# Designing a minibinder against an integration host factor-like protein

The target is an integration host factor-like helix-two turn-helix domain-containing protein from Streptosporangiaceae, or possibly one domain of it.

Target sequence: MRDDGAVASAGVYGGRACDQPIYLRESSSMALPTMTPEQRANALVRSAEARRFRIELLAEVKSGKTSVAEVFGRSGEDIVKRTRVVQVLRAVPGYGPAKVAALMATSGVDERRRVGGLTEQQRDRLLTALAD

Starting binder, 73 residues: NDELSDAQEDIRAAFYPVLRKQRAQLLEMLERELAAAAGSPEEQARIRKKYQKAFDKQYEEFLKLLNEELAKQ

The two are predicted to dock like this:
Amino acid sequence: MRDDGAVASAGVYGGRACDQPIYLRESSSMALPTMTPEQRANALVRSAEARRFRIELLAEVKSGKTSVAEVFGRSGEDIVKRTRVVQVLRAVPGYGPAKVAALMATSGVDERRRVGGLTEQQRDRLLTALAD
Amino acid sequence: NDELSDAQEDIRAAFYPVLRKQRAQLLEMLERELAAAAGSPEEQARIRKKYQKAFDKQYEEFLKLLNEELAKQ
């Protein structure tokens, strides 16, 4: 028997990640689990750490310490995966909004695309265009 | 806007491990209660409805927290 699709972890990720209905009983001596203030605070700290990491990553692209190719090669890192391609490209000196929009359009990359969502072909097209 | 969308995704990723653990705990509790009521389909239906409400509440609590944090952006 399937439950309604109201599952908290499924609702955390966009769309319907974990849409399965779920049933459970409170045991005679156990309270239903809730998020403690400590768990909430710790998760918010991790969220702030991700923001700081992204700021530092983009600053390294701007200074030339890290190339766009290096950023795209780190797409296995959760924070890098979630970083928007447009943000990485705009960090490159000389690449303003119009130039980045044109680059993404000619490479077939949607304006909302995140690094973790690039196909190998799209990645190659972007990197080739940047090398010129 | 891009910063708001980034904040939402970062918050969701940060909370996912906690919410997944809580979901697993609720499922374990449900399985125990259903096993204890194995001879009564009517009791099992009542148990399932009880836990559906618990899962709905967990989801609603997270959405409120997410919206509160996004409003600070």

The site on the target runs from a largely nonpolar loop, L32 to M35, along a helix bearing R40, A43, L44, S47 and R51, to further arginines including R82, R84, R112 and R114. The binder presents two helices to it.

Each round mutates the template, meaning the best binder so far. All structures and effects on binding here are computed, and confirming them would take experiments.

## Round 1: Q22L

What happens when Q22, in the binder's first helix, becomes leucine? Predicted affinity is higher, and Q22L enters the template. Glutamine lies against target P33 and M35 and hydrogen-bonds to the T34 backbone. Leucine gives up that bond but rests against all three, while binder M29 reaches target P33 as the binder resettles. A better fit along this loop may explain the gain.

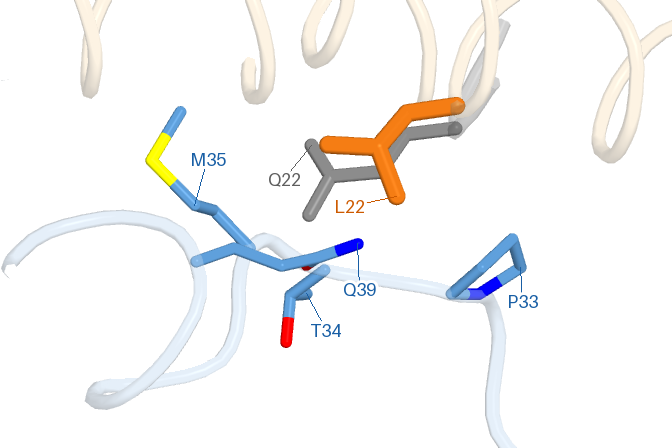
Q22L beside target P33, T34, M35 and Q39, with the old side chain gray, the new one orange and target residues blue. Throughout, dashed lines are the polar contacts of just the one model drawn; the discussion ignores those that don't recur across predictions.

## Round 2: A14I

How does isoleucine fare in place of A14, also in the first helix? It gives much lower predicted affinity, so alanine stays. Both touch target A43, R46 and S47, but with isoleucine the backbone hydrogen bond to R46 disappears, and binder F15 leaves target R40. The branched side chain probably crowds closely spaced helices.

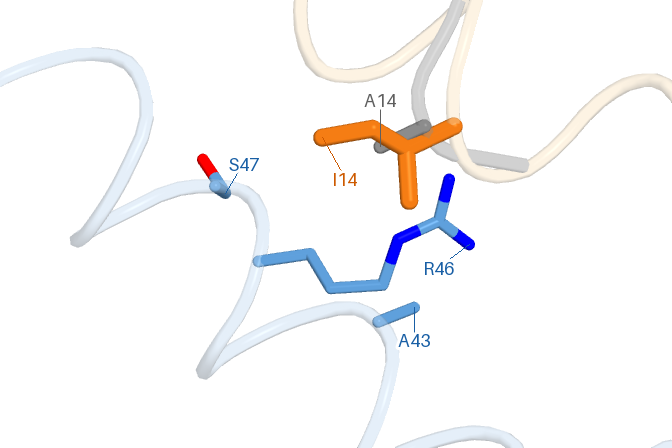
A14I with target A43, R46 and S47.

## Round 3: D6E + Q58Y + L65W

What if D6E in the first helix joins Q58Y and L65W in the second? Predicted affinity is far lower, and none is kept. Position 6 switches its salt bridge from target R114 to R54, and binder S5 loses its hydrogen bond to target R114. Tyrosine meets target T34, while tryptophan adds target L44 to leucine's contact with R40. New contacts evidently guarantee nothing, though no single mutation can be blamed.

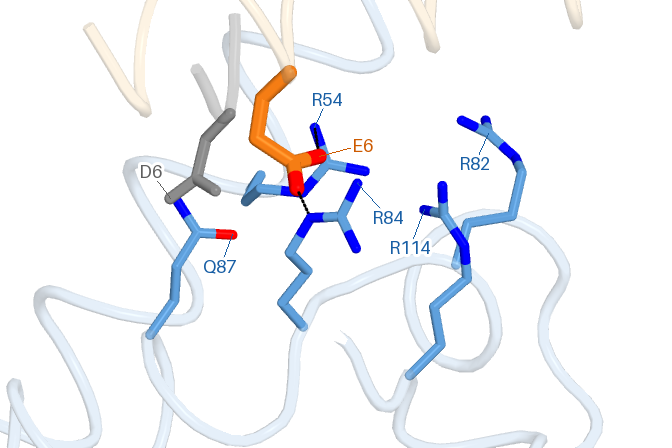
D6E among target R54, R82, R84, Q87 and R114.

## Round 4: Y16F

Does removing a hydroxyl from the first helix, through Y16F, matter? Predicted affinity is about the same, and the template keeps tyrosine. Neither ring makes a lasting contact with the target in this comparison, which may be why.

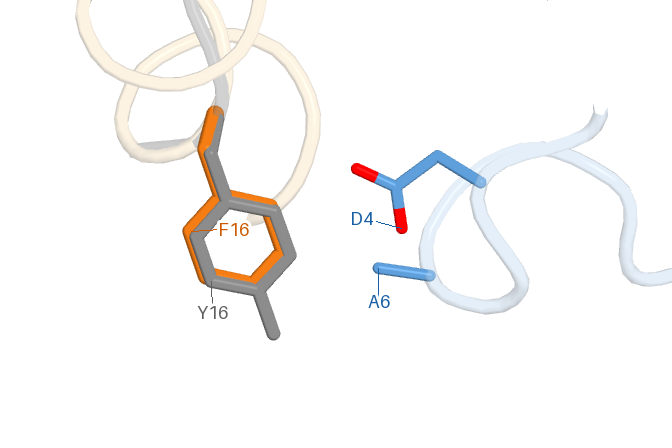
Y16F near target D4 and A6, with the old binder overlaid on the new pose.

## Round 5: V18L

And lengthening the first helix's V18 to leucine? This leaves predicted affinity essentially unchanged, so valine remains. Either side chain touches target M35 and Q39, and the extra carbon finds no new partner.

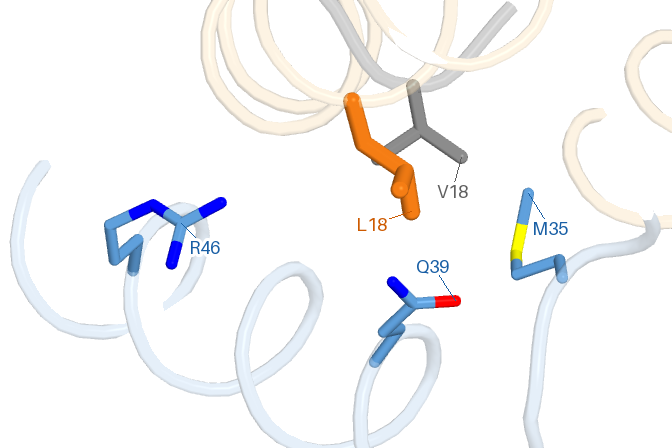
V18L with target M35, Q39 and R46.

## Round 6: L22K

What does a positive charge do at binder position 22? With L22K, predicted affinity holds roughly level, and leucine stays. Of leucine's partners, target P33, T34 and M35, lysine retains only T34, and the binder sits differently. The contacts do not explain this tolerance, but leucine appears not to be essential.

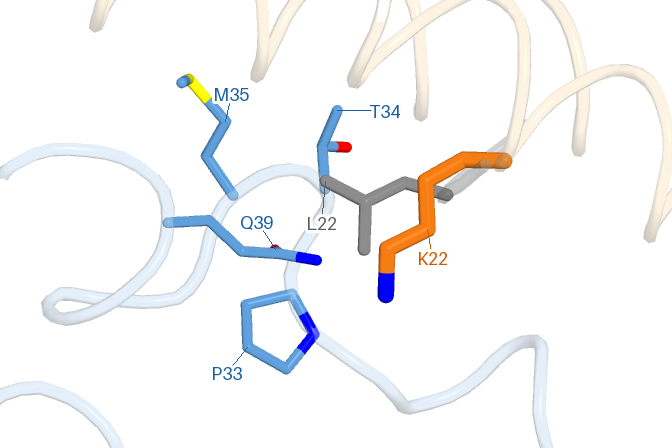
L22K beside target P33, T34, M35 and Q39.

## Round 7: A14L

Leucine branches farther from the backbone than isoleucine, so how does A14L do? Predicted affinity is much lower, and the mutation is dropped. Leucine still touches target R46 and S47 but loses alanine's contact with A43 and its backbone hydrogen bond to R46. Binder E69 also slips off target L44. Both bulky replacements suggest that position 14 has little room.

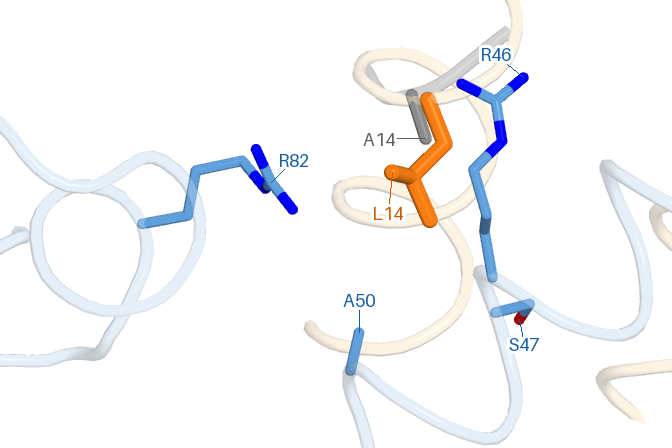
A14L with target R46, S47, A50 and R82, the old binder overlaid on the new pose.

## Round 8: A7N

What comes of turning A7, in the first helix, into asparagine? The result is higher predicted affinity, and A7N is carried forward. Alanine has no consistent partner, whereas asparagine reaches target R51, and its polar amide suits an arginine neighbor. Repositioning may contribute too: binder K57 now meets target L32, and binder F62 and L65 meet target M35, although some other contacts lapse.

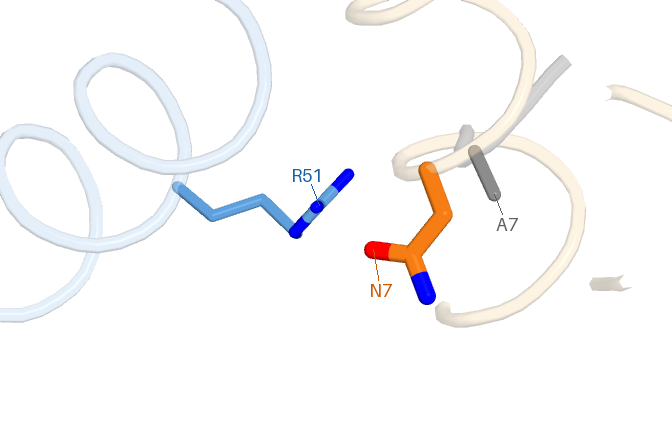
A7N beside target R51.

## Round 9: E9G + E43H + E68D

Suppose three glutamates change, through E9G in the first helix and E43H and E68D in the second? Predicted affinity hardly moves, and the template stands. Glycine loses the contact with target R114, the shorter aspartate loses the salt bridge to target R40, and position 43 has no stable partner either way. Those contacts seem dispensable in this combination.

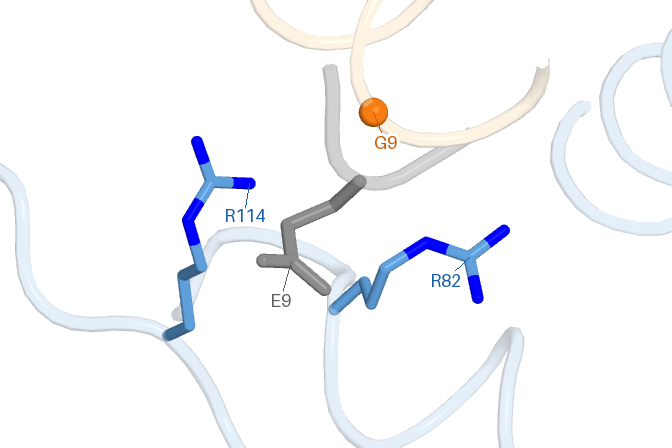
E9G with target R82 and R114.

## Round 10: D10L + F15M + Q58S

Where do D10L and F15M in the first helix, with Q58S in the second, lead? To similar predicted affinity, so none is adopted. Leucine trades salt bridges with target R54 and R82 for nonpolar contact with R51, R54 and I79. Methionine keeps target A43 and gains S47 but loses M35 and L44, and serine drops a hydrogen bond to the target's P33 backbone. Gains and losses may cancel.

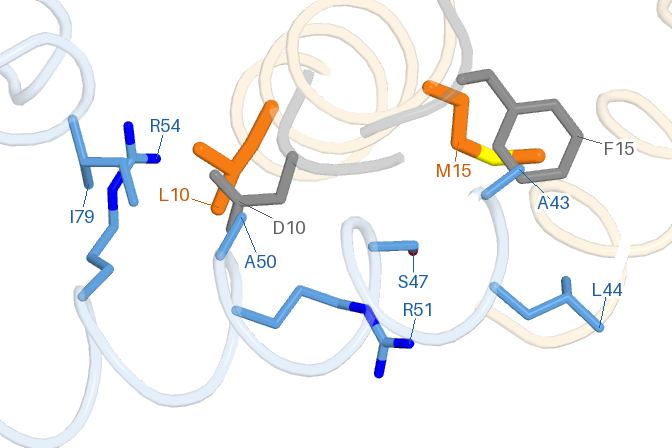
D10L + F15M among target A43, L44, S47, A50, R51, R54 and I79.

## Round 11: A13L + E68K + K72M

How about A13L in the first helix alongside E68K and K72M in the second? Predicted affinity is lower, and the set is discarded. Position 13 touches target R82 as before. Methionine removes a positive charge near target R40, but E68K introduces another and breaks a salt bridge to that arginine. Since the bridge also vanishes in round 9 without evident cost, the reversed charge or leucine's bulk may matter more, though neither is tested alone.

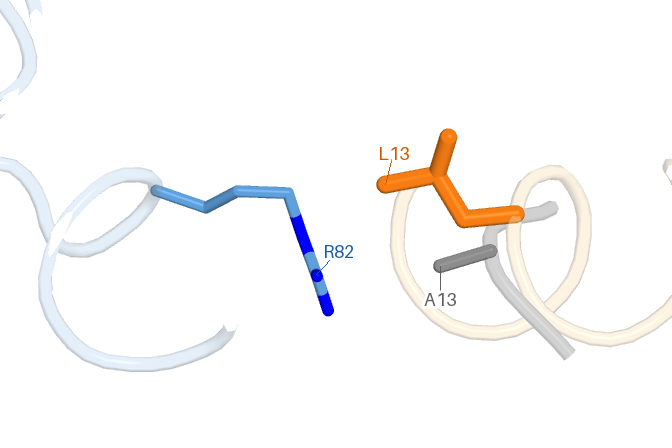
A13L beside target R82.

## Round 12: N7S + L22N + Q25E

What do N7S, L22N and Q25E do together along the first helix? They make little difference to predicted affinity and are not retained. Serine only grazes target R51. Asparagine at 22 loses target M35 but hydrogen-bonds to the T34 backbone, and position 25 stays against target P33. A new salt bridge from binder D2 to target R112 may offset the losses.

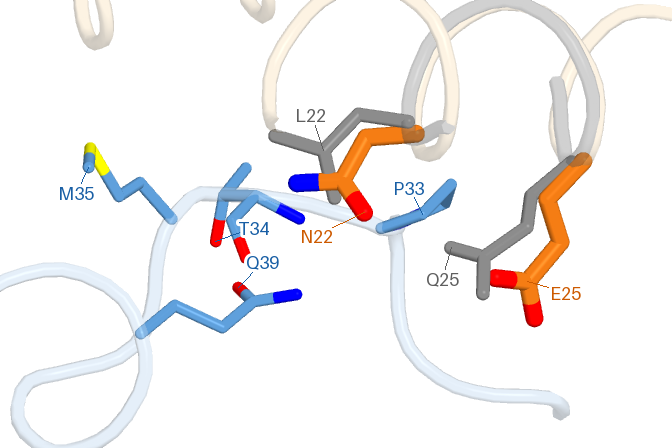
L22N + Q25E with target P33, T34, M35 and Q39.

## Round 13: D2L + S5E + I11V

What follows from D2L, S5E and I11V, early in the first helix? Predicted affinity is higher, and all three join the template. Position 2 moves from target R84 to R112. Serine's hydrogen bonds to target R84 and R114 give way to glutamate's salt bridges with R84 and R112, while position 11 still only brushes target S47 and R51. Charge pairing is a plausible cause, but the credit belongs to the set.

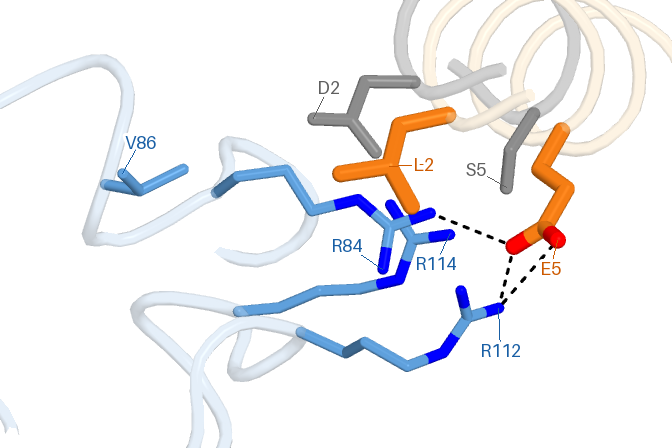
S5E + D2L with target R84, V86, R112 and R114.

## Round 14: E61S

Does shortening the second helix's E61 to serine have an effect? Predicted affinity stays about level, so glutamate remains. It only skims target L32 and T34, and serine skims T34, so there is probably little to lose.

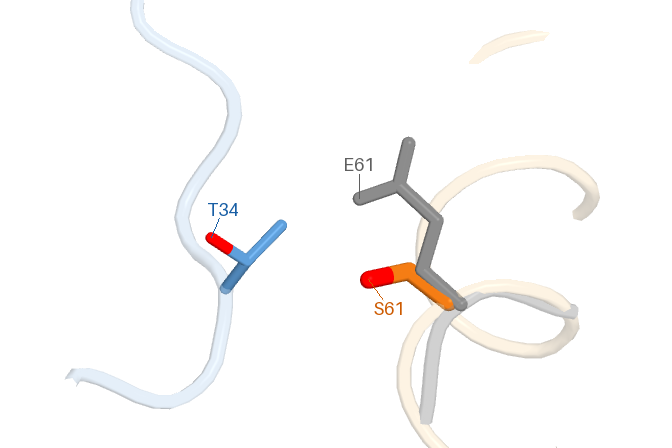
E61S near target T34, with the old binder overlaid on the new pose.

## Round 15: A13V

How does the first helix take valine in place of A13? There is no clear change in predicted affinity, and alanine is kept. Both contact target R82, and binder D10 picks up target S47. Position 13 apparently has room for modest growth.

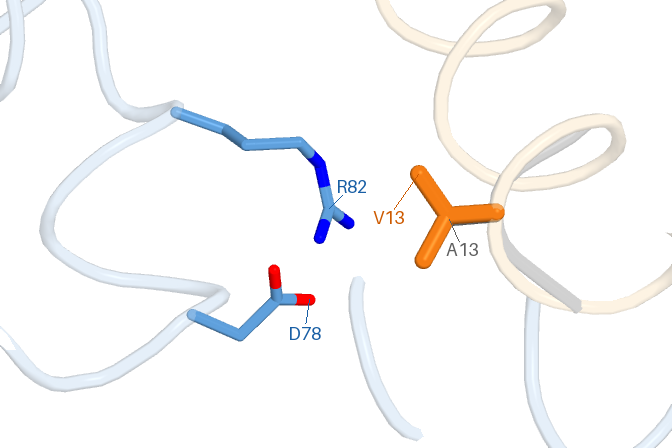
A13V with target D78 and R82, the old binder overlaid on the new pose.

## Round 16: E69K

What if E69K reverses a charge in the second helix? Predicted affinity is far lower, and the template keeps glutamate. Glutamate lies against target R40 and L44 and forms a salt bridge with R40. Lysine keeps L44 but loses the bridge and sits near the target's positive R51. Binder K57, Q58 and F62 also lose contacts with the target loop. Repulsion in place of attraction likely unsettles this helix.

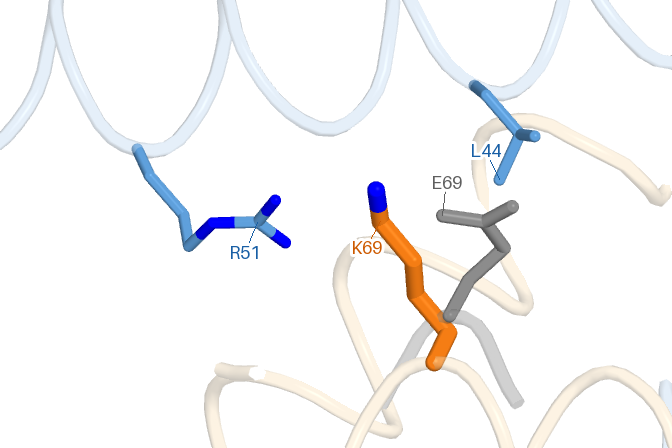
E69K with target L44 and R51, the old binder overlaid on the new pose.

## What this target wants from a binder

The best design is D2L + S5E + A7N + I11V + Q22L, with a confidently modelled interface and much higher predicted affinity than the starting binder.

Final sequence: NLELEDNQEDVRAAFYPVLRKLRAQLLEMLERELAAAAGSPEEQARIRKKYQKAFDKQYEEFLKLLNEELAKQ

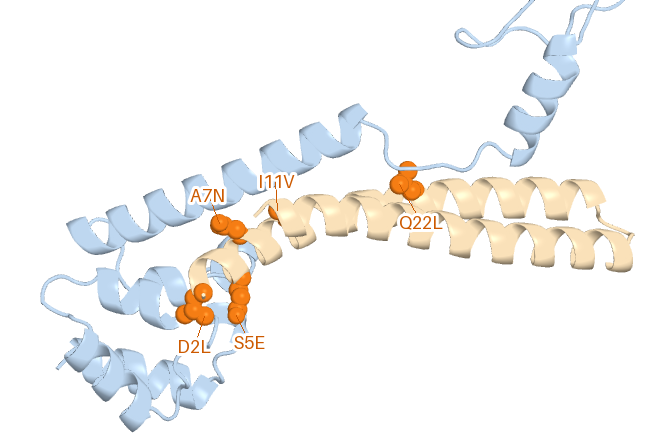
The final complex, with the target pale blue, the binder pale orange and side chains that differ from the start as orange spheres.

The predictions favor acidic side chains facing the target's arginines: binder E5 and D6 toward target R84, R112 and R114, and, most clearly, binder E69 toward target R40. Binder N7 adds hydrogen bonding to target R51. The salt bridges of binder D10 and E68 look more negotiable, at least in the combinations tried.

In the middle, they favor a small residue at binder position 14, flanked by nonpolar F15 and V18. The target's L32 to M35 loop is covered by binder L22, L26, M29, F62 and L65, with binder Q58 hydrogen-bonding to its backbone. Leucine is preferred to glutamine at 22, although lysine does about as well as leucine in another pose.

The modelled results argue most strongly against bulk at binder position 14 and positive charge at 69. They also disfavor D6E + Q58Y + L65W and A13L + E68K + K72M as sets, without showing which member is responsible.